A tryptophan in a loop of the target, a DUF1905 domain-containing protein from Actinomycetes, lies against the first and third binding loops (CDR1 and CDR3) of a 118-residue nanobody. All structures and binding outcomes here are computed, and none has been checked by experiment.

Target sequence: MEEKKFTAKLETTADDGAWTYITWPESAEFFGTRKSVKVAGTIDGQEFKTSFLPMGGGVHMLPVKAAILSAIDKKAGDTVEVHLKERL

Starting nanobody: QVQLVETGGGLVQPGGSLKLSCAASGSIFRILIMGWYRQAPGKQRELVATMDMSGLIESEDSVKGRFTISRDNAKNTVYLQMNSLKPEDTAVYYCNALVFPRRLRSYWGQGTQVTVSS

Modelled complex:
Amino acid sequence: MEEKKFTAKLETTADDGAWTYITWPESAEFFGTRKSVKVAGTIDGQEFKTSFLPMGGGVHMLPVKAAILSAIDKKAGDTVEVHLKERL
Amino acid sequence: QVQLVETGGGLVQPGGSLKLSCAASGSIFRILIMGWYRQAPGKQRELVATMDMSGLIESEDSVKGRFTISRDNAKNTVYLQMNSLKPEDTAVYYCNALVFPRRLRSYWGQGTQVTVSS
Repeated sequence: MEEKKFTAKLETTADDGAWTYITWPESAEFFGTRKSVKVAGTIDGQEFKTSFLPMGGGVHMLPVKAAILSAIDKKAGDTVEVHLKERL
Repeated sequence: QVQLVETGGGLVQPGGSLKLSCAASGSIFRILIMGWYRQAPGKQRELVATMDMSGLIESEDSVKGRFTISRDNAKNTVYLQMNSLKPEDTAVYYCNALVFPRRLRSYWGQGTQVTVSS
């Protein structure tokens, strides 16, 4: 998989704020699949290993851990840079 | 629209074991993540363990090696096997599911009490 950088806005579950995540509208085209994709990369330089989970319509979401949000001092509404390094 | 029902809590001696279950029901198109959180008196709710639809598990460091999350997709059910229980594990344990019906929503169960006491 070729490395990829893109920006995304942090979103949250509106009713309870329990989850913070990003969405990537080009994701299914980039990955060549509408299934879950395990990845490693960085969000504003903070390393992660997690899954892009399919939302339908060729879009995936990526959950962002509280530890990452705390380290970059950001919350829902803020923009982050995602750097995808490898598909696992 | 979606309900989560936890079972399996109770009172146990230090070193003991419990297995929690959480069954999701209702109008479910796709469950993205299910898992367990806990809240002890006077503390904020904290992550215990989650499993996403790809099988990737996240868990709190303090429970690694002692707690095991598993699932039965046919029953929309997630389990938490808790071994080597300590008094510090005493809390209300909540099930959470991140579900996609028309938009992304998080649902919580009502909680099940786990008490570890000598």

Numbering runs sequentially along each chain, without an antibody scheme, and every mutation is in the binder. At the start, CDR1 covers target Trp19, Leu53, Met61 and Pro63. CDR2 follows the target strand from Thr50 to Pro54 and reaches Lys65, while CDR3 meets target Tyr21, Met55, Met61 and the loop from Thr13 to Trp19. Each variant is compared with the parent, the best design so far.

The CDR2 variant p.Ser54Asn is predicted to bind worse. Serine hydrogen-bonds to target Ser51. Asparagine keeps that bond, also bonds to target Ser36 and rests against Lys38, so the contacts alone do not explain the decline.

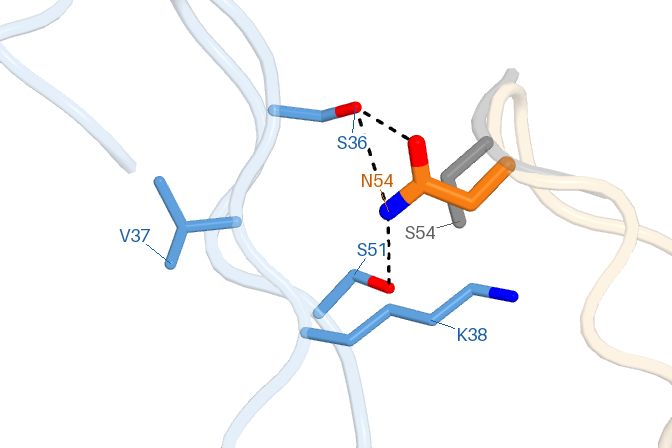
The p.Ser54Asn site, with the old side chain in gray, the new one in orange and target Ser36, Val37, Lys38 and Ser51 in blue. Dashes in these pictures mark polar contacts in a single prediction; some don't hold up in repeat predictions, and the text doesn't count them.

In CDR1, p.Ile33Ala comes out behind in the prediction. Isoleucine spans target Trp19, Leu53 and Pro63, whereas alanine reaches only Trp19. Elsewhere, packing on target Met61 by Leu32 and on Thr13 by Ser106 disappears. A new hydrogen bond from binder Tyr37 to the backbone of target Ala18 apparently cannot repay the lost hydrophobic cover.

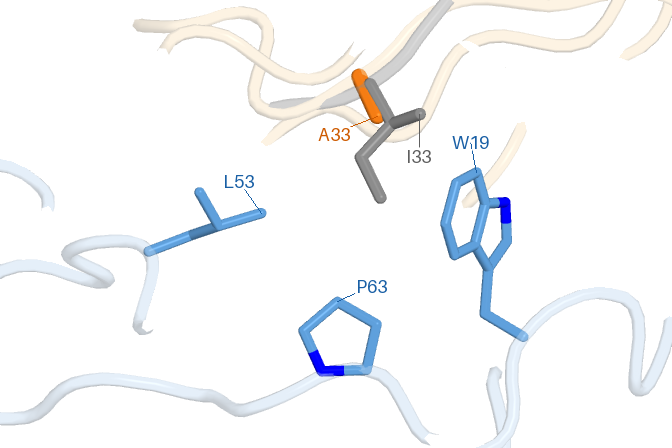
The p.Ile33Ala site with target Trp19, Leu53 and Pro63.

The CDR2 pair p.Ser54Ala/p.Glu58Asp is predicted to boost binding and becomes the parent. Position 54 trades its hydrogen bond with target Ser51 for packing and a backbone hydrogen bond with Lys38. The shorter Asp58 retains glutamate's packing and salt bridge with target Lys65. Neither mutation is tested alone, so the gain belongs to the pair.

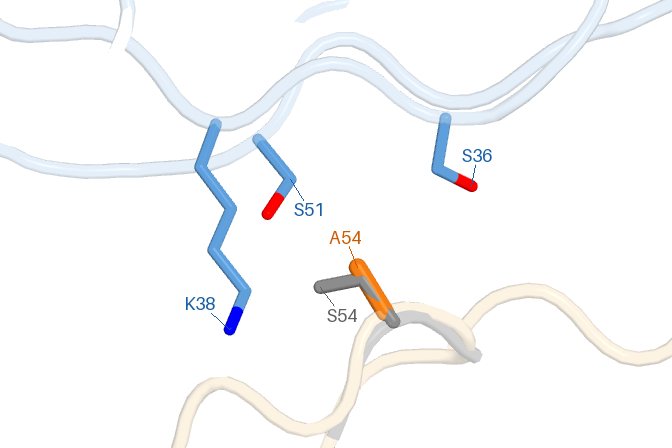
The p.Ser54Ala site with target Ser36, Lys38 and Ser51.

Also in CDR2, p.Met53Asp is predicted to diminish binding. Methionine lies over target Leu53 and Pro54, while aspartate hydrogen-bonds to Ser36 instead. Binder Arg30 also loses its bond to the Pro54 backbone. A short, charged side chain is probably a poor cover for this nonpolar patch.

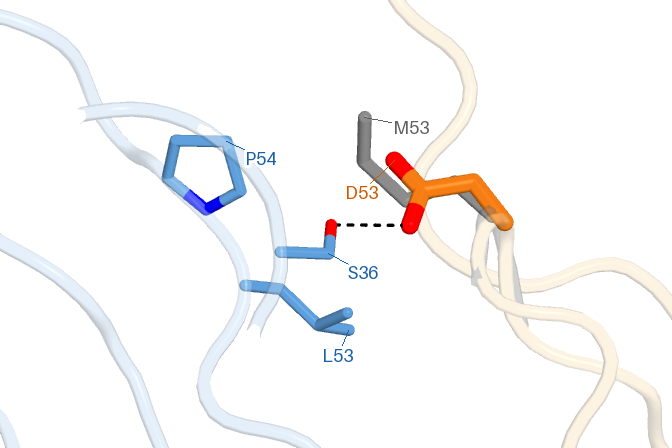
Mutation p.Met53Asp beside target Ser36, Leu53 and Pro54.

Variant p.Ala54Ile/p.Phe100Val, spanning CDR2 and CDR3, is predicted to bind far worse. Ile54 touches target Ser36 and Lys38 but lacks alanine's backbone bond to Lys38. Val100 contacts target Met55, as phenylalanine does. Added bulk at 54, the missing ring at 100, or both could be responsible.

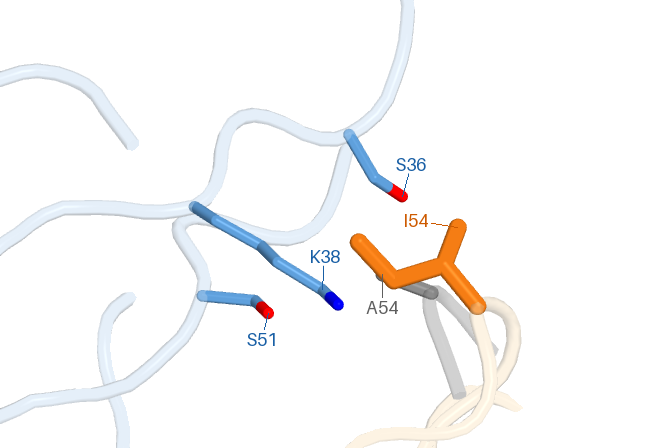
Mutation p.Ala54Ile beside target Ser36, Lys38 and Ser51.

In CDR2, p.Leu56Phe leaves predicted binding about the same, and the parent stays. Leucine rests on target Thr50, and the ring extends that contact to Lys49 without evident benefit.

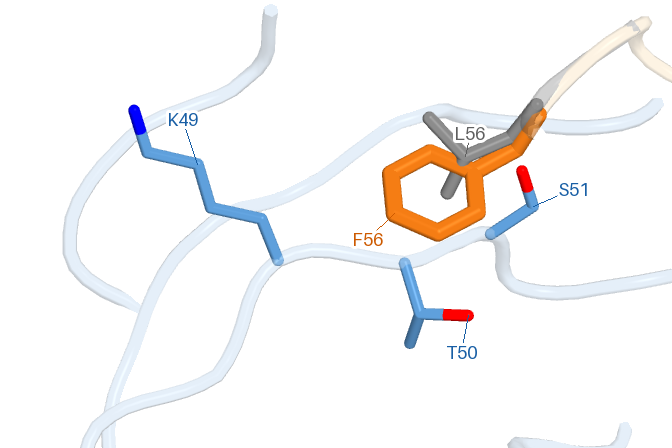
The p.Leu56Phe site with target Lys49, Thr50 and Ser51.

At the same position, p.Leu56Met comes out ahead in the prediction and is carried forward. Methionine keeps target Thr50 and adds Lys38 and Lys49. Lysines have long nonpolar stems, and a flexible, unbranched chain may settle against them better than leucine or phenylalanine can.

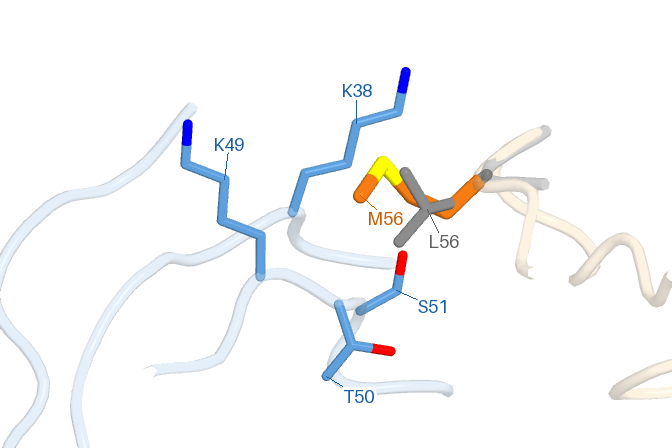
The p.Leu56Met site with target Lys38, Lys49, Thr50 and Ser51.

The CDR2 mutation p.Met53Ile is predicted to diminish binding. Methionine's packing against target Leu53 and Pro54 gives way to glancing contact with Ser36 and Leu53. Together with the aspartate variant, this suggests that the position needs reach as well as nonpolar character.

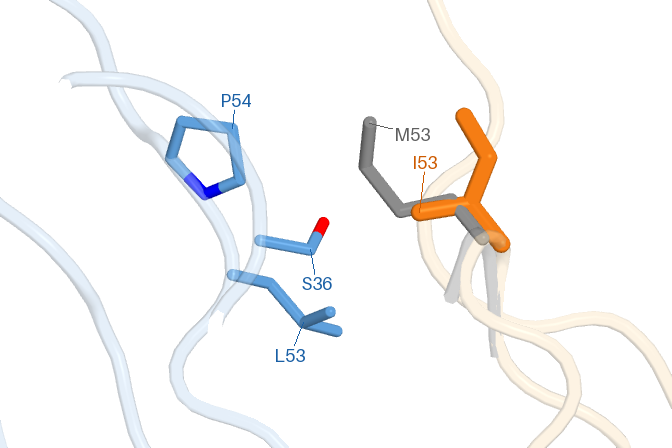
Mutation p.Met53Ile near target Ser36, Leu53 and Pro54.

The CDR1 pair p.Leu32Phe/p.Ile33Pro comes out far behind in the prediction. In the parent, Leu32 covers target Leu53 and Met61, and Ile33 covers Trp19, Leu53 and Pro63. The variant cannot be placed reliably on the target, so its contacts are unknown. Proline may distort the backbone or phenylalanine may crowd the patch, but their effects cannot be separated.

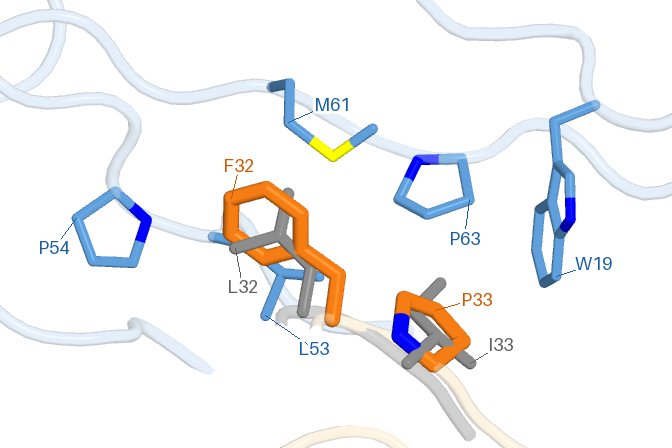
Mutations p.Leu32Phe/p.Ile33Pro with target Trp19, Leu53, Pro54, Met61 and Pro63.

In CDR3, p.Arg105Lys comes out about level in the prediction and is not kept. Both side chains form a salt bridge with target Asp15, suggesting that either positive group serves.

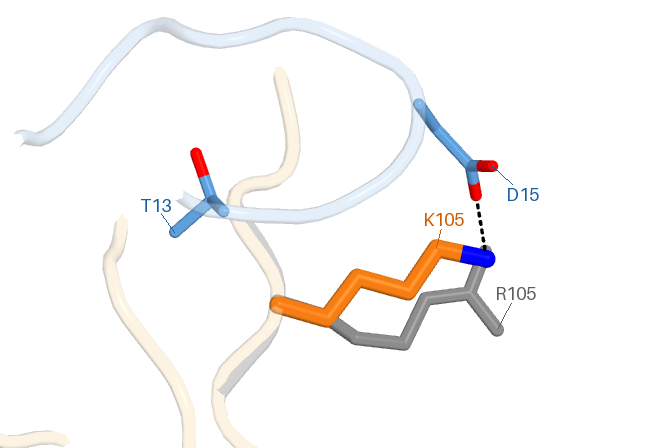
The p.Arg105Lys site with target Thr13 and Asp15.

Also in CDR3, p.Pro101Arg is predicted to bind better and becomes the parent. Neither residue touches the target consistently, so contacts do not explain the gain. A freer loop backbone or the added charge might contribute.

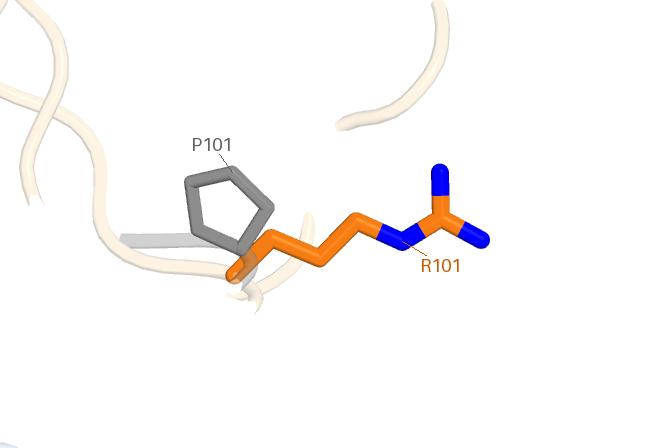
The p.Pro101Arg site, with no target residue near enough to draw.

Back in CDR2, p.Ala54Tyr is predicted to diminish binding sharply. Alanine in the current parent sits against target Lys38, though without the earlier backbone bond. Tyrosine lies on target Ser36 instead, and binder Arg30 loses its bond to the target Pro54 backbone. Taken with the asparagine and isoleucine variants, this points to limited room here.

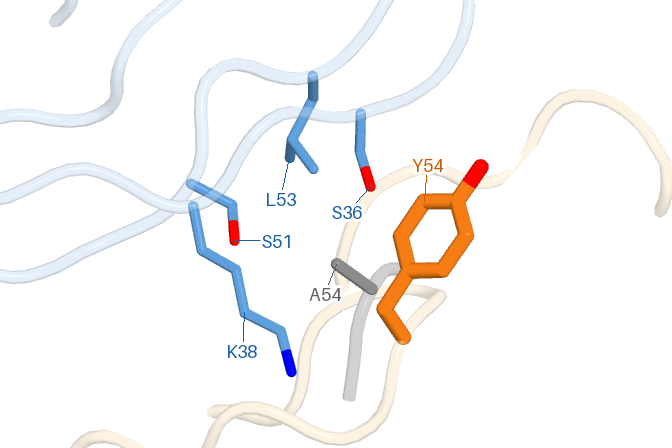
Mutation p.Ala54Tyr among target Ser36, Lys38, Ser51 and Leu53.

The CDR1 variant p.Leu32Asn is predicted to bind worse. Asparagine keeps leucine's contact with target Leu53 but gives up Met61. A polar amide is probably a poor partner for these hydrophobic side chains.

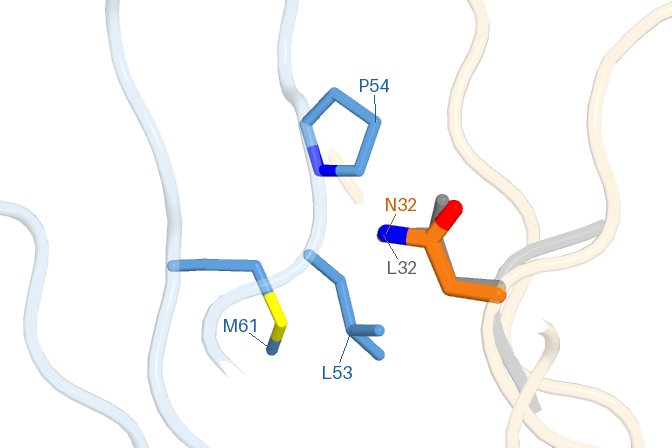
The p.Leu32Asn site with target Leu53, Pro54 and Met61.

In CDR3, p.Ser106Tyr comes out far behind in the prediction. Serine touches target Thr13 and hydrogen-bonds to Asp16, whereas tyrosine lies against Ala18 and Trp19. Binder Asn96 loses its hydrogen bond to Trp19, and framework Trp108 loses its hold on Asp16 and Ala18. The large ring seems to displace its neighbors from this target loop.

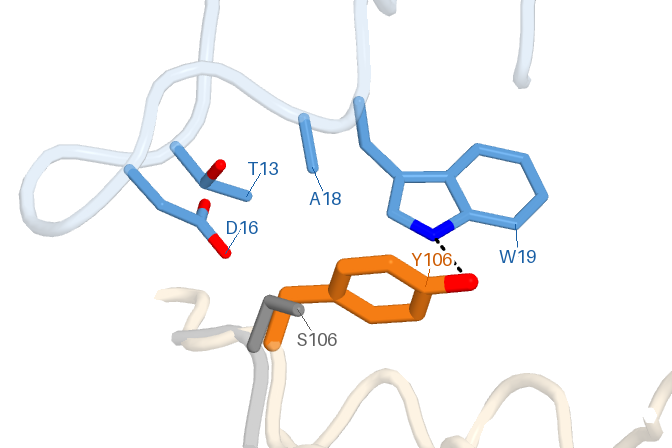
Mutation p.Ser106Tyr with target Thr13, Asp16, Ala18 and Trp19.

Nearby, p.Leu104Glu is predicted to diminish binding. In this parent, leucine nestles against target Tyr21, Met55 and Met61. Glutamate keeps Tyr21 and Met55 and adds a hydrogen bond to the tyrosine, but leaves Met61. That bond probably does not offset placing a charge on a largely nonpolar surface.

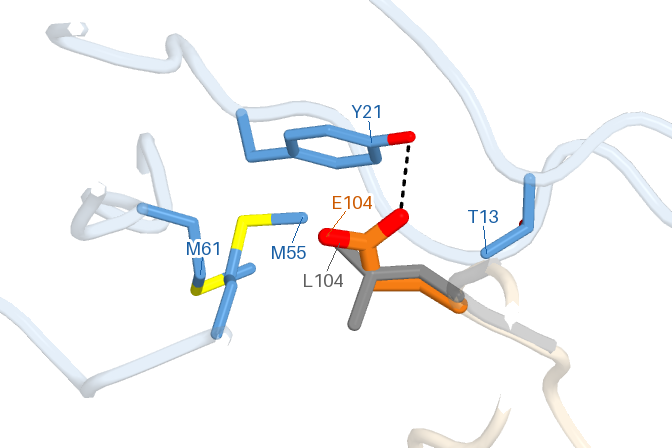
The p.Leu104Glu site with target Thr13, Tyr21, Met55 and Met61.

The CDR2 variant p.Asp52Asn is predicted to bind far worse. Both residues touch target Leu53, but only aspartate hydrogen-bonds to Ser51. Binder Ala54 also parts from target Lys38, and binder Met56 from Lys49. Since the size hardly changes, the carboxylate itself may be what positions this loop.

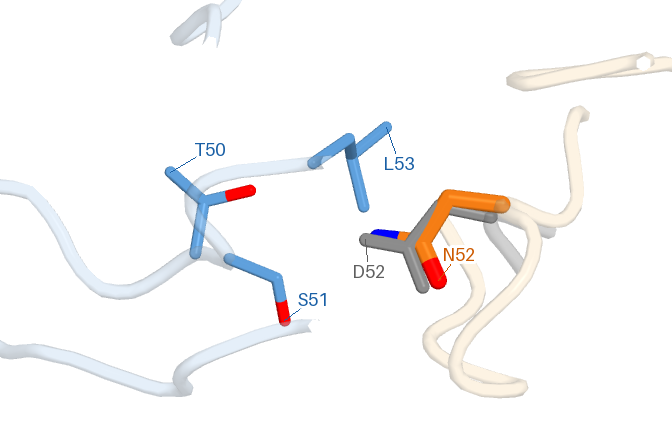
Mutation p.Asp52Asn beside target Thr50, Ser51 and Leu53.

Variant p.Asp58Gly/p.Leu98Asn, in CDR2 and CDR3, is predicted to diminish binding greatly. It removes the acid paired with target Lys65 and puts a polar group where leucine meets target Trp19. No trustworthy arrangement of the complex emerges, and either mutation or both could be the cause.

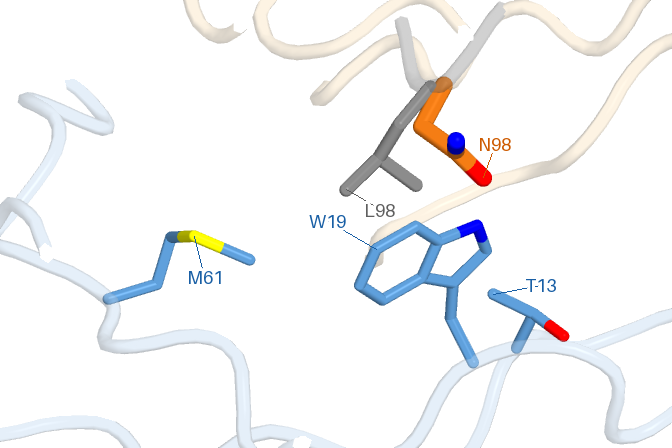
The p.Leu98Asn site with target Thr13, Trp19 and Met61.

In CDR1, p.Arg30Ser is predicted to bind about as well as the parent, which is retained. Arginine's hydrogen bond to the backbone of target Pro54 disappears, and serine finds no lasting partner. Binder Ser106 also slips off target Thr13. These contacts appear dispensable.

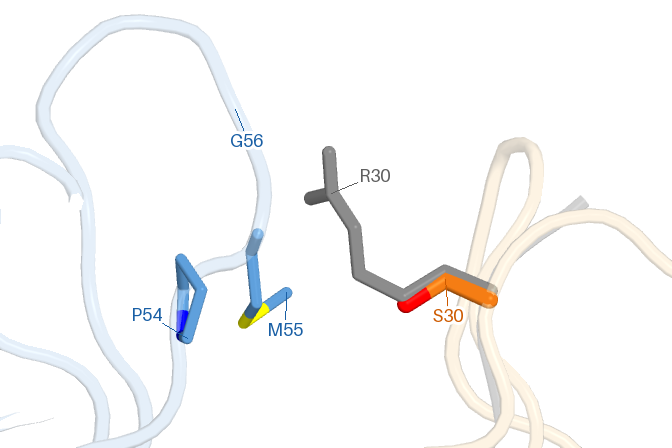
Mutation p.Arg30Ser near target Pro54, Met55 and Gly56.

In CDR2, p.Asp52Ile comes out far behind in the prediction. Isoleucine still touches target Leu53, but its side chain cannot hydrogen-bond to Ser51. Binder Arg30 and Met53 lose target Pro54, and binder Ala54 loses Lys38. Binder Tyr37 gains a bond to the target Ala18 backbone and Asn96 gains packing on Trp19, without making up the difference. As with asparagine, losing the aspartate seems to unsettle CDR2.

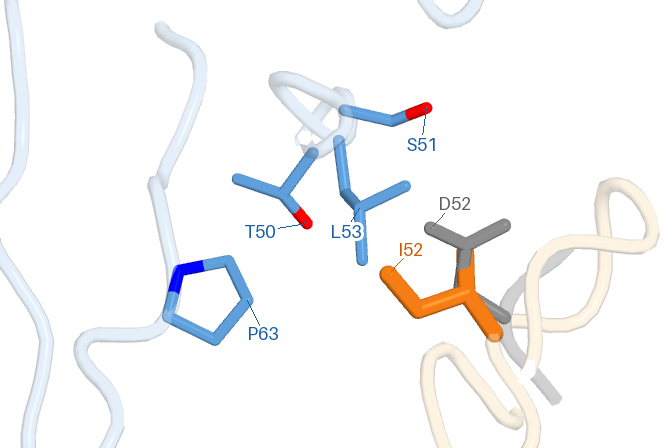
The p.Asp52Ile site with target Thr50, Ser51, Leu53 and Pro63.

The best design overall carries p.Ser54Ala/p.Leu56Met/p.Glu58Asp/p.Pro101Arg. It is predicted to bind far better than the starting nanobody, and its interface is modelled with confidence.

Final nanobody: QVQLVETGGGLVQPGGSLKLSCAASGSIFRILIMGWYRQAPGKQRELVATMDMAGMIDSEDSVKGRFTISRDNAKNTVYLQMNSLKPEDTAVYYCNALVFRRRLRSYWGQGTQVTVSS

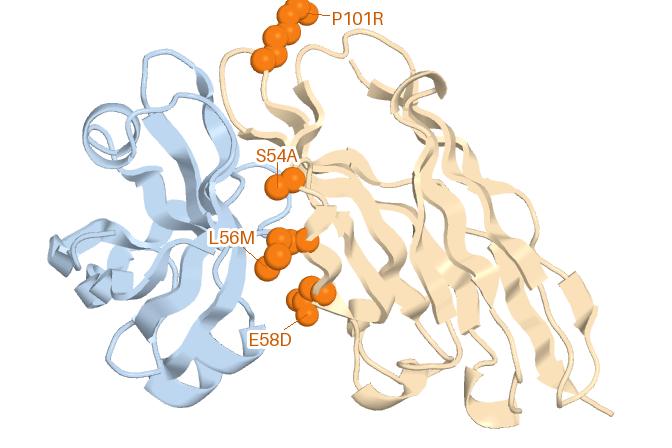
The final complex, with the target in pale blue, the binder in pale orange and side chains that differ from the start as orange spheres.

Against this target, the predictions favor a hydrophobic center with well-placed polar contacts around it. Binder Leu32, Ile33, Met53 and Leu104 cover target Trp19, Tyr21, Leu53, Pro54, Met55, Met61 and Pro63, and appear to need nonpolar side chains with enough reach. In CDR2, the favored residues are aspartate at 52 to bond with target Ser51, a small residue at 54 beside Lys38, and flexible methionine at 56 along Lys38, Lys49 and Thr50. In CDR3, they are a small serine at 106 facing target Asp16, either arginine or lysine at 105 for Asp15, and arginine over proline at 101, for reasons the contacts leave open.

The best design also has an acid at 58 against target Lys65, Leu98 on Trp19 and Phe100 on Met55, though no variant isolates their contributions. The predictions disfavor shortening the central hydrophobic residues or making them polar, placing bulky side chains at 54 or 106, and replacing Asp52, even with the closely related asparagine.